# Nanobody changes against an anti-sigma factor antagonist

The target was the anti-sigma factor antagonist from *Kibdelosporangium phytohabitans*, or possibly one domain of it.

Target sequence: MKQLLRIAAGQVRAAWVLSVAGEIDLSTVDQLDKAVVAAVNEAAGGLVVLDLTEVTFLSSNGMASLLQGNELAATAGIDVRVVVAASGAVRRALEITGLMEFLAIYPTLSDALTL

Starting nanobody, numbered sequentially along the chain: QVQLQESGGGLVMTGGSLRLSCAVSGRTFGFFVFAWFRQAPGKEREFVSGMTLLRDLTYSADSVKDRFTISRDKTKNTVYLQMNSLKPEDTAVYYCAARPPRRGRGGSARERDYYWGQGTQVTVSS

Backbone model:
């Protein structure tokens, strides 16, 4: 069976990193929500990184999920950084909708892991 | 003007339960998060449990995770904290808080980001 969304999680230096690949839409967004909550629970160092560089589609439901996860983590005292390539459809969608003002966006995982 | 009012606090024995309520009134347009915090004597205010309002995503601090549950009733504009298996360490003033999404990049939500209730005392005796 072909998975539309794949999420891998693990510690990288001081951060709990979620590596997200595929499509984030109404049919997959619950999977992302659960993964983000789990990451907030696992982030012993207080930092979660959402690596979206392999995301090929991000719907309005996905953007709402990112905002929700970001705000829930902030309420719990956990910092969230989001990796989106410097160009491309996902970055452009975040720019057009205004979500860049609410999310800590980095162009590479290396940048997001640098303090 | 936004007002949050907690109720349901009181004195309870170790092992007992309480349900706190937070009634929300006034201009609530744009609220995105509800949370419960608590402050014990001599300690800093600490996060207890929170939820987002769009998809009802919830998260609770490790110290209360399996004992406390945040929920809400959309029709009554009320947020709840169900507190089970109470311990003396849970003794504190409990605050309901709400906020819109933060403009700004990264970091924890700050106390000034929230609208706060007045607090309700919970005392857990041996």
């Amino acid at each position: 069976m072909k998975q539309l969304l794949r999420i891998a999680a693990g510690q990288v230096r001081a951060a709990w990193v979620l590596s997200v690949a595929g499509e984030i839409d109404l049919s997959t967004v619950d999977q992302l929500d659960k993964a983000v909550v789990a990451a907030v629970n696992e982030a012993a160092g207080g930092l979660v990184v959402l690596d979206l560089t392999e995301v090929t589609f991000l719907s309005s439901n996905g953007m709402a999920s990112l905002l929700q996860g970001n705000e829930l983590a902030a309420t719990a005292g956990i910092d969230v950084r989001v990796v989106v390539a410097a160009s491309g459809a996902v970055r452009r969608a975040l720019e057009i909708t205004g979500l860049m003002e609410f999310l800590a966006i980095y162009p590479t995982l290396s940048d997001a892991l640098t303090l | 003007q936004v007002q949050l009012q907690e109720s349901g606090g009181g004195l309870v024995m170790t092992g007992g339960s309480l349900r706190l309520s937070c009634a929300v009134s006034g201009r609530t347009f744009g609220f995105f998060v509800f949370a419960w915090f608590r402050q014990a004597p001599g300690k800093e205010r600490e996060f207890v449990s929170g939820m987002t309002l769009l998809r009802d995503l919830t998260y609770s601090a490790d110290s209360v995770k399996d004992r406390f549950t945040i929920s809400r009733d959309k029709t009554k504009n009320t947020v709840y904290l169900q507190m089970n298996s109470l311990k003396p360490e849970d003794t504190a003033v409990y605050y309901c808080a709400a906020r819109p999404p933060r403009r700004g990049r990264g970091g924890s939500a700050r106390e000034r980001d929230y609208y706060w209730g007045q607090g309700t005392q919970v005392t857990v005796s041996s």

All structures and binding effects described here were predicted, not measured.

## Design 1: F32L and P101D

In the starting nanobody, the initial baseline, Phe32 (CDR1) touched target Leu67, Gln68 and Glu71, while Pro101 (CDR3) touched target Leu67, Glu71 and Phe102. The predicted effect was negative. Leu32 lost Gln68, and Asp101 kept only Phe102. A carboxylate probably suited this hydrophobic patch beside Glu71 poorly.

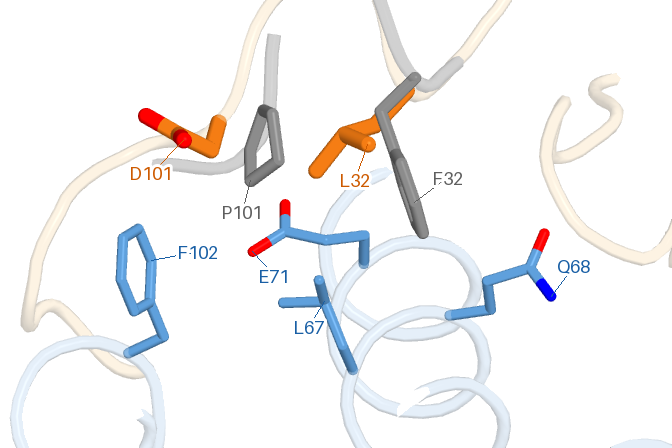
F32L and P101D near target Leu67, Gln68, Glu71 and Phe102, with old side chains gray, new ones orange and target residues blue. Only one of the repeated predictions is pictured each time, with dashes for its possible hydrogen bonds; the text goes by what most predictions agree on, which may be fewer bonds.

## Design 2: P101R, R102S and G106S

In CDR3, Pro101 lay against target Leu67, Arg102 formed a salt bridge with target Glu71, and Gly106 made only glancing contacts. The modelled interaction got much weaker. Arg101 lost Leu67 and Ser102 offered only hydrogen bonds to Glu71, suggesting costs in both packing and charge pairing.

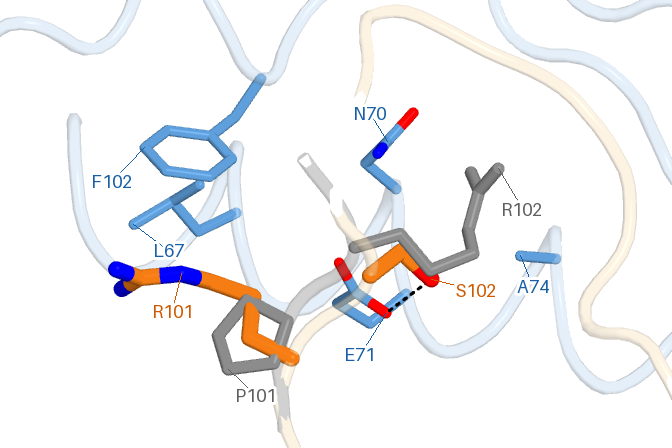
P101R and R102S near target Leu67, Glu71 and Phe102.

## Design 3: R55Y

Arg55 in CDR2 formed salt bridges with target Asp30 and Asp33 and touched Val29 and Gln68. Predicted binding was essentially unchanged, and the baseline stayed. Tyr55 lost both bridges but kept the backbone hydrogen bond to Gln68 and added a hydrogen bond to target Asn61, perhaps compensating.

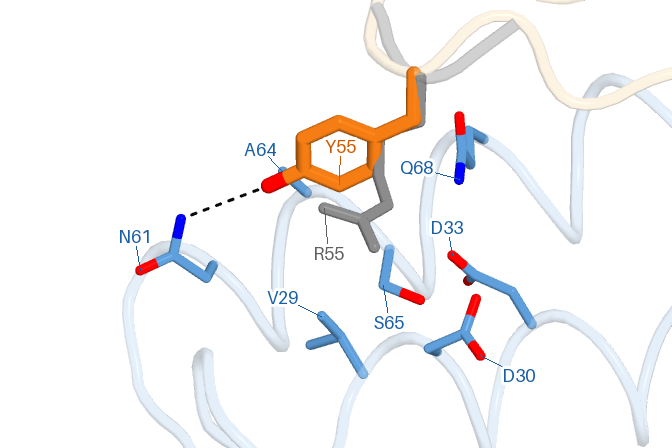
R55Y near target Asp30, Asp33, Asn61 and Gln68.

## Design 4: R99S, G104A and Y114F

In CDR3, Arg99 made a salt bridge and hydrogen bonds with target Glu71 and Thr75, Gly104 bonded to the target's Glu101 backbone, and Tyr114 grazed Thr75. The design scored below the baseline. Ala104 and Phe114 added packing, but Ser99 made no lasting contact and binder Arg102 lost its bridge. Losing both charge pairs with Glu71 probably outweighed the additions.

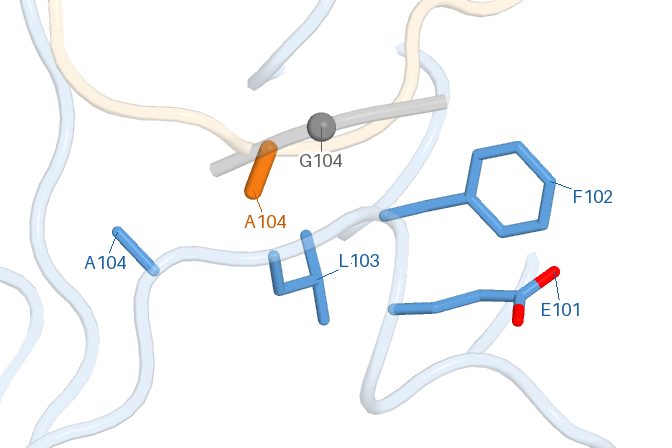
G104A near target Glu101, Phe102 and Leu103.

## Design 5: F32L, R55E and Y114P

Binder Phe32 rested on the target's Leu67 helix, Arg55 paired with target Asp30 and Asp33, and Tyr114 brushed Thr75. The predicted loss was large, with no reliable pose. Glu55 might have been repelled by the aspartates, though the changes could not be separated.

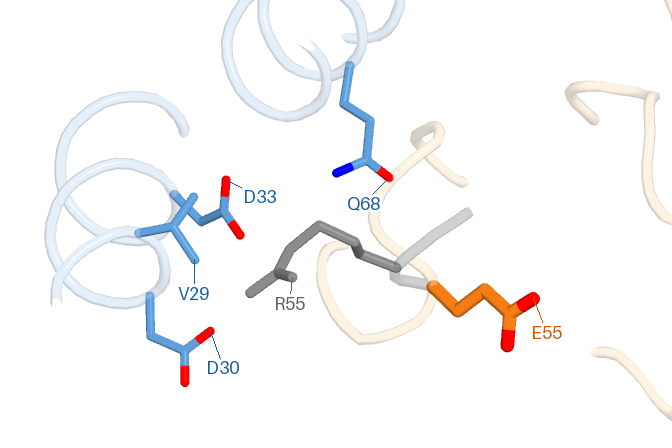
R55E laid onto the baseline's pose, near target Asp30 and Asp33.

## Design 6: F32R, R55Y and R103Y

Binder Phe32 touched target Leu67, Arg55 bridged to the two aspartates, and Arg103 in CDR3 bridged to target Glu101. The design scored far below the baseline, and its placement was uncertain. Since R55Y alone was neutral, the other changes or their combination seemed responsible.

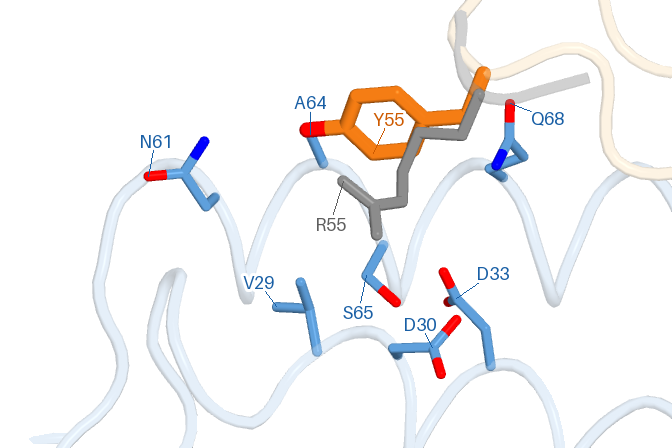
R55Y near target Asp30, Asp33 and Gln68.

## Design 7: R55Y, R99N and Y114F

Binder Arg55 and Arg99 paired with the target's aspartates and Glu71, respectively, while Tyr114 skimmed Thr75. The predicted effect was strongly negative. Tyr55 touched only Val29, and Phe114 packed against Thr75. Short, neutral Asn99 hardly reached Glu71 or Thr75, a plausible source of the loss.

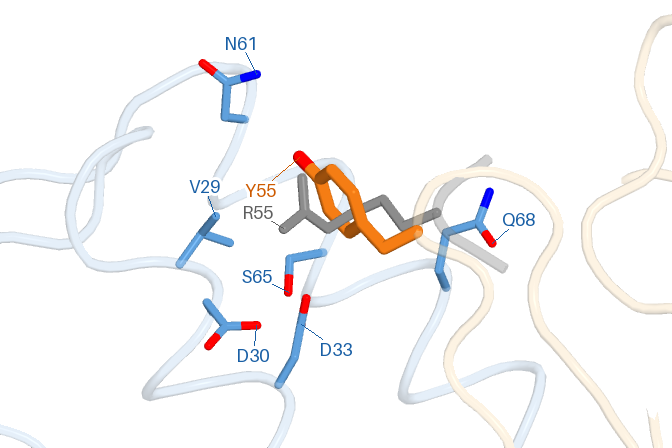
R55Y near target Val29, Asp30 and Asp33.

## Design 8: R103E

Binder Arg103 paired with target Glu101 and leaned on Phe102. Reversing its charge was predicted to diminish binding. Glu103 retained the Phe102 contact but lost the salt bridge, so opposite charge probably mattered here.

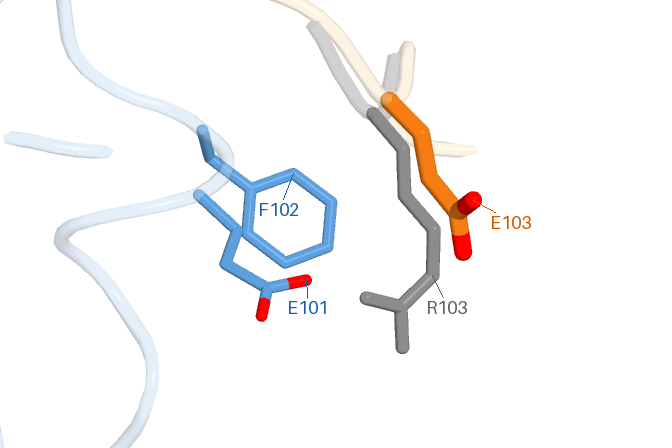
R103E near target Glu101 and Phe102.

## Design 9: Y59F, P101G and S108M

Tyr59 in CDR2 covered target Val40, Asn41, Leu72 and Ala76. In CDR3, Pro101 met target Leu67, Glu71 and Phe102, and Ser108 met Gly77. A large predicted loss followed. Phe59 and Met108 kept their partners, but Gly101 only brushed Glu71. Removing the proline ring likely cost packing and loop rigidity.

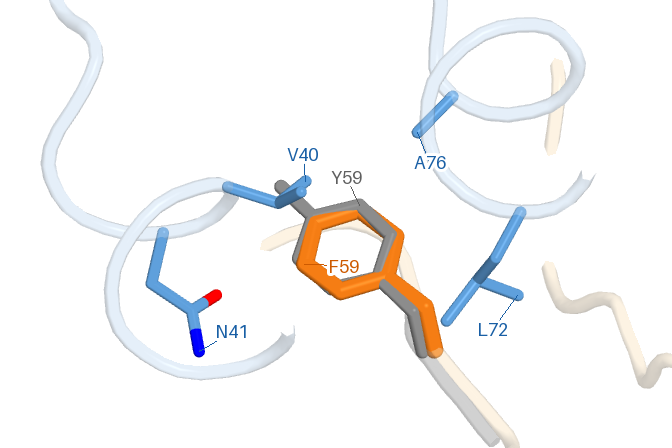
Y59F near target Val40, Asn41, Leu72 and Ala76.

## Design 10: L57K, T58V and A109I

In CDR2, Leu57 packed against target Val37 and Leu72, which Thr58 only grazed. Ala109 in CDR3 bonded to the target's Ala74 backbone. The modelled interaction became far weaker, without a dependable pose. Charge on the hydrophobic patch or crowding near Ala74 could have contributed.

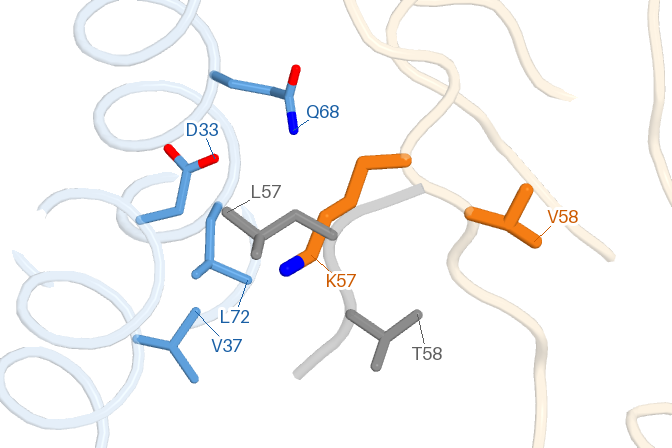
L57K and T58V near target Val37 and Leu72.

## Design 11: G50D, R99Q and Y114W

Gly50 in CDR2 lay at the edge of target Leu72, binder Arg99 held Glu71 and Thr75, and Tyr114 grazed Thr75. The design scored far below the baseline. No trustworthy pose emerged, but neutral Gln99 could not have supplied the salt bridge, and Asp50 may have buried a charge.

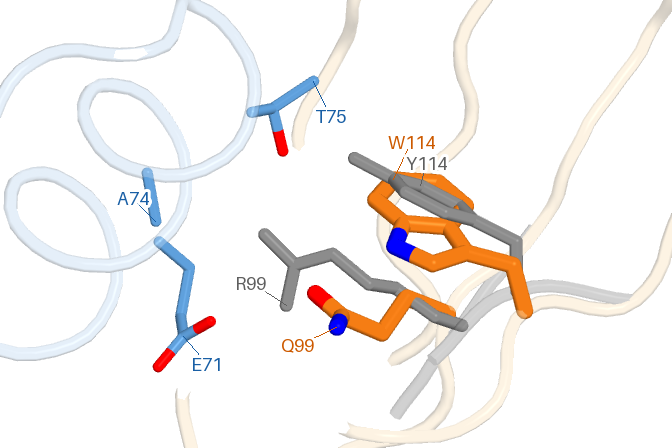
R99Q and Y114W laid onto the baseline's pose, near target Glu71 and Thr75.

## Design 12: Y59L

Binder Tyr59 spanned Val40, Asn41, Leu72 and Ala76 on two target helices. The change was predicted to boost binding and entered the baseline. Leu59 touched only Val40 and Leu72. Fewer contacts did not explain the gain, but a compact aliphatic side chain may have fitted this hydrophobic pair better.

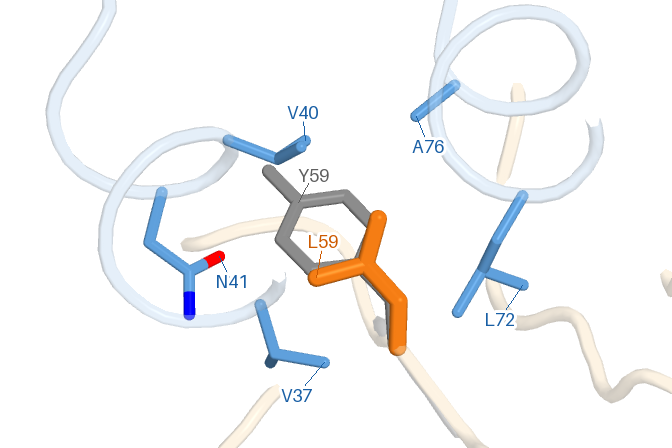
Y59L near target Val40, Asn41, Leu72 and Ala76.

## Design 13: M51T and L57Y

In CDR2, Met51 skimmed target Leu72, while Leu57 now touched Asp33, Val37 and Leu72. The predicted effect was negative. Thr51 remained peripheral, and Tyr57 hydrogen-bonded to target Asp30 but left Val37 and Leu72. The new bond apparently did not repay the lost hydrophobic packing.

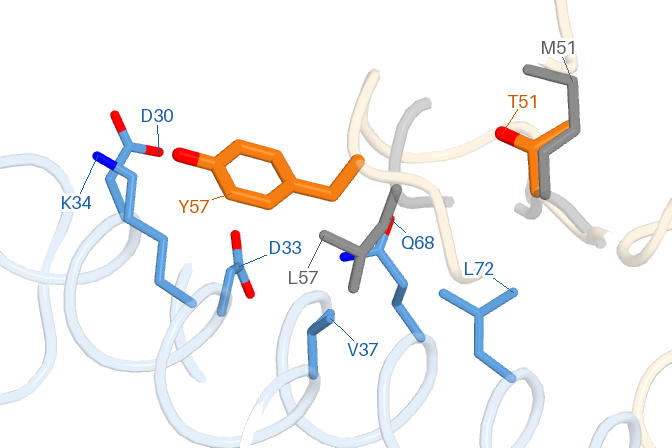
L57Y and M51T near target Asp30, Asp33, Val37 and Leu72.

## Design 14: T52S, R99W and Y114A

Thr52 in CDR2 hydrogen-bonded to target Gln68 and touched Leu72. Binder Arg99 gripped Glu71 and Thr75, and Tyr114 brushed Thr75. The modelled interaction weakened greatly. Ser52 lost Leu72, Trp99 only packed against Thr75, and Ala114 made no stable contact. Binder Ala109 also lost its backbone bond, so several losses probably added up.

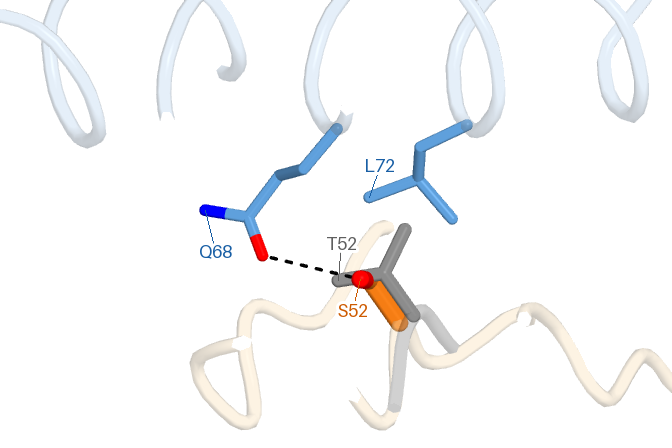
T52S near target Gln68 and Leu72.

## Design 15: G106T and S108P

In CDR3, Gly106 grazed target Asp79, Val80 and Ala104, while Ser108 touched Gly77 and hydrogen-bonded to its backbone. The pair gave a predicted gain and joined Y59L in the baseline. Thr106 packed against target Leu103 and Ala104, and Pro108 against Gly77 and Asp79. Added packing and a stiffer loop may have outweighed the hydrogen bonds lost at binder positions 107 and 108.

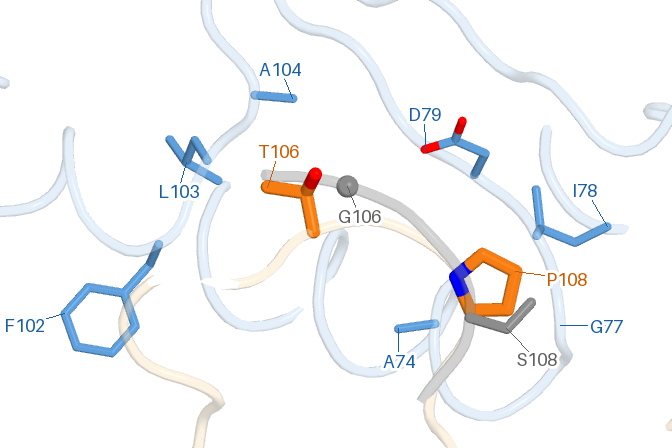
S108P and G106T near target Gly77, Asp79, Leu103 and Ala104.

## Design 16: V33I, A35K and L57Q

Binder Val33 (CDR1) touched target Thr75, Ala35 scarcely reached it, and Leu57 contacted Asp33, Val37, Gln68 and Leu72. The predicted effect was strongly negative, leaving no credible pose. Polar Gln57 or crowding by Lys35 might have disturbed the fit.

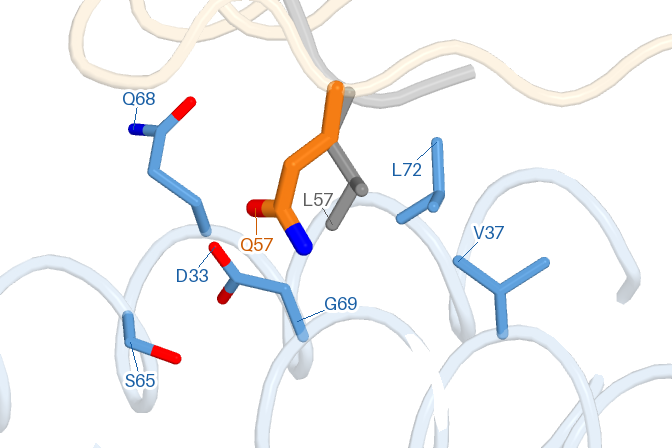
L57Q near target Asp33, Val37, Gln68 and Leu72.

## Design 17: L57I, L59Y and R103S

Binder Leu57 and Leu59 covered target Val37, Val40 and Leu72, and Arg103 paired with Glu101. The design scored far below the baseline. Ile57 lost Val37 and Gln68, Tyr59 regained its former contacts, and Ser103 lost the salt bridge. Undoing Y59L and removing that bridge probably both hurt, as the earlier single changes suggested.

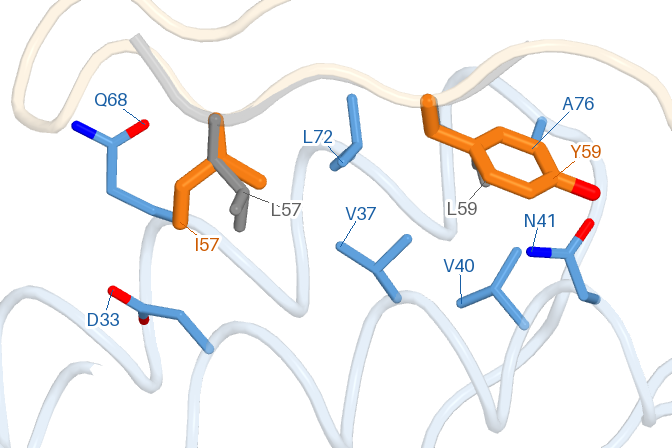
L59Y and L57I near target Val37, Val40 and Leu72.

## Design 18: F29S, L54P and R55K

Phe29 in CDR1 had no persistent target contact. In CDR2, Leu54 touched target Ala64, and Arg55 bridged to Asp30 and Asp33. The modelled interaction got stronger, and all three changes were kept. Ser29 made no steady contact either, Pro54 packed against Gln68, and Lys55 preserved both bridges. Binder Phe32 left the interface while Phe31 settled onto target Ala64, Leu67 and Gln68. This repacking may have helped, but no single change could be credited.

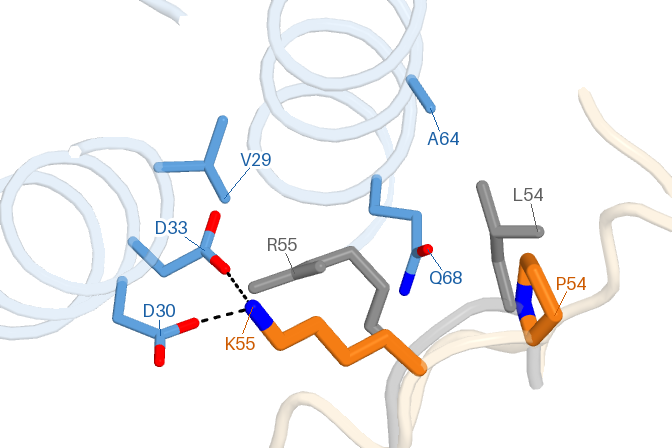
R55K and L54P near target Asp30, Asp33, Ala64 and Gln68.

## The resulting nanobody

Design 18 was the best overall, carrying F29S, L54P, R55K, Y59L, G106T and S108P. It scored far above the starting nanobody, with a confidently predicted interface.

Final sequence: QVQLQESGGGLVMTGGSLRLSCAVSGRTSGFFVFAWFRQAPGKEREFVSGMTLPKDLTLSADSVKDRFTISRDKTKNTVYLQMNSLKPEDTAVYYCAARPPRRGRTGPARERDYYWGQGTQVTVSS

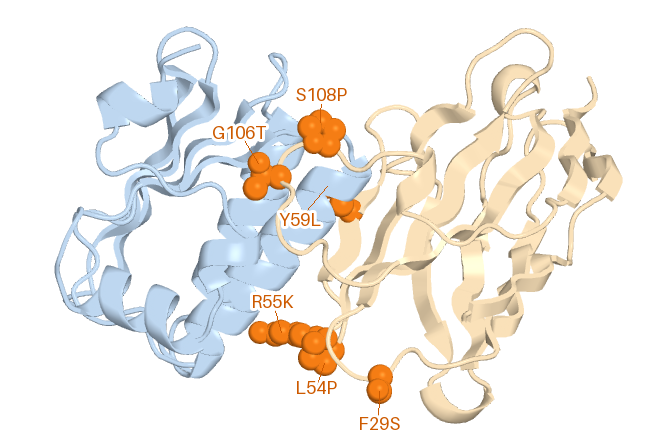
The whole final complex, with the target pale blue, the binder pale orange and side chains that differ from the start as orange spheres.

## What the predictions favor

The predictions favored positive side chains facing the target's acids: binder Arg99 and Arg102 at Glu71, and Arg103 at Glu101. Only position 103 was tested alone. Position 55 was more tolerant, with lysine or arginine pairing with Asp30 and Asp33 and tyrosine alone proving neutral.

On the target helices, the models preferred leucines at binder positions 57 and 59 over Val37, Val40 and Leu72, with Thr52 bonding to Gln68. They also favored Pro101 against Leu67 and Phe102, and a CDR1 phenylalanine near Leu67. Thr106 and Pro108 together suited the neighbouring target loops, while binder Gly104 and Ala109 supplied backbone hydrogen bonds.

The predictions argued against acids facing target acids, and against replacing Arg99, Leu57 or Pro101, although those three were only changed in combinations. Shape and charge matching appeared to matter more than simply adding contacts.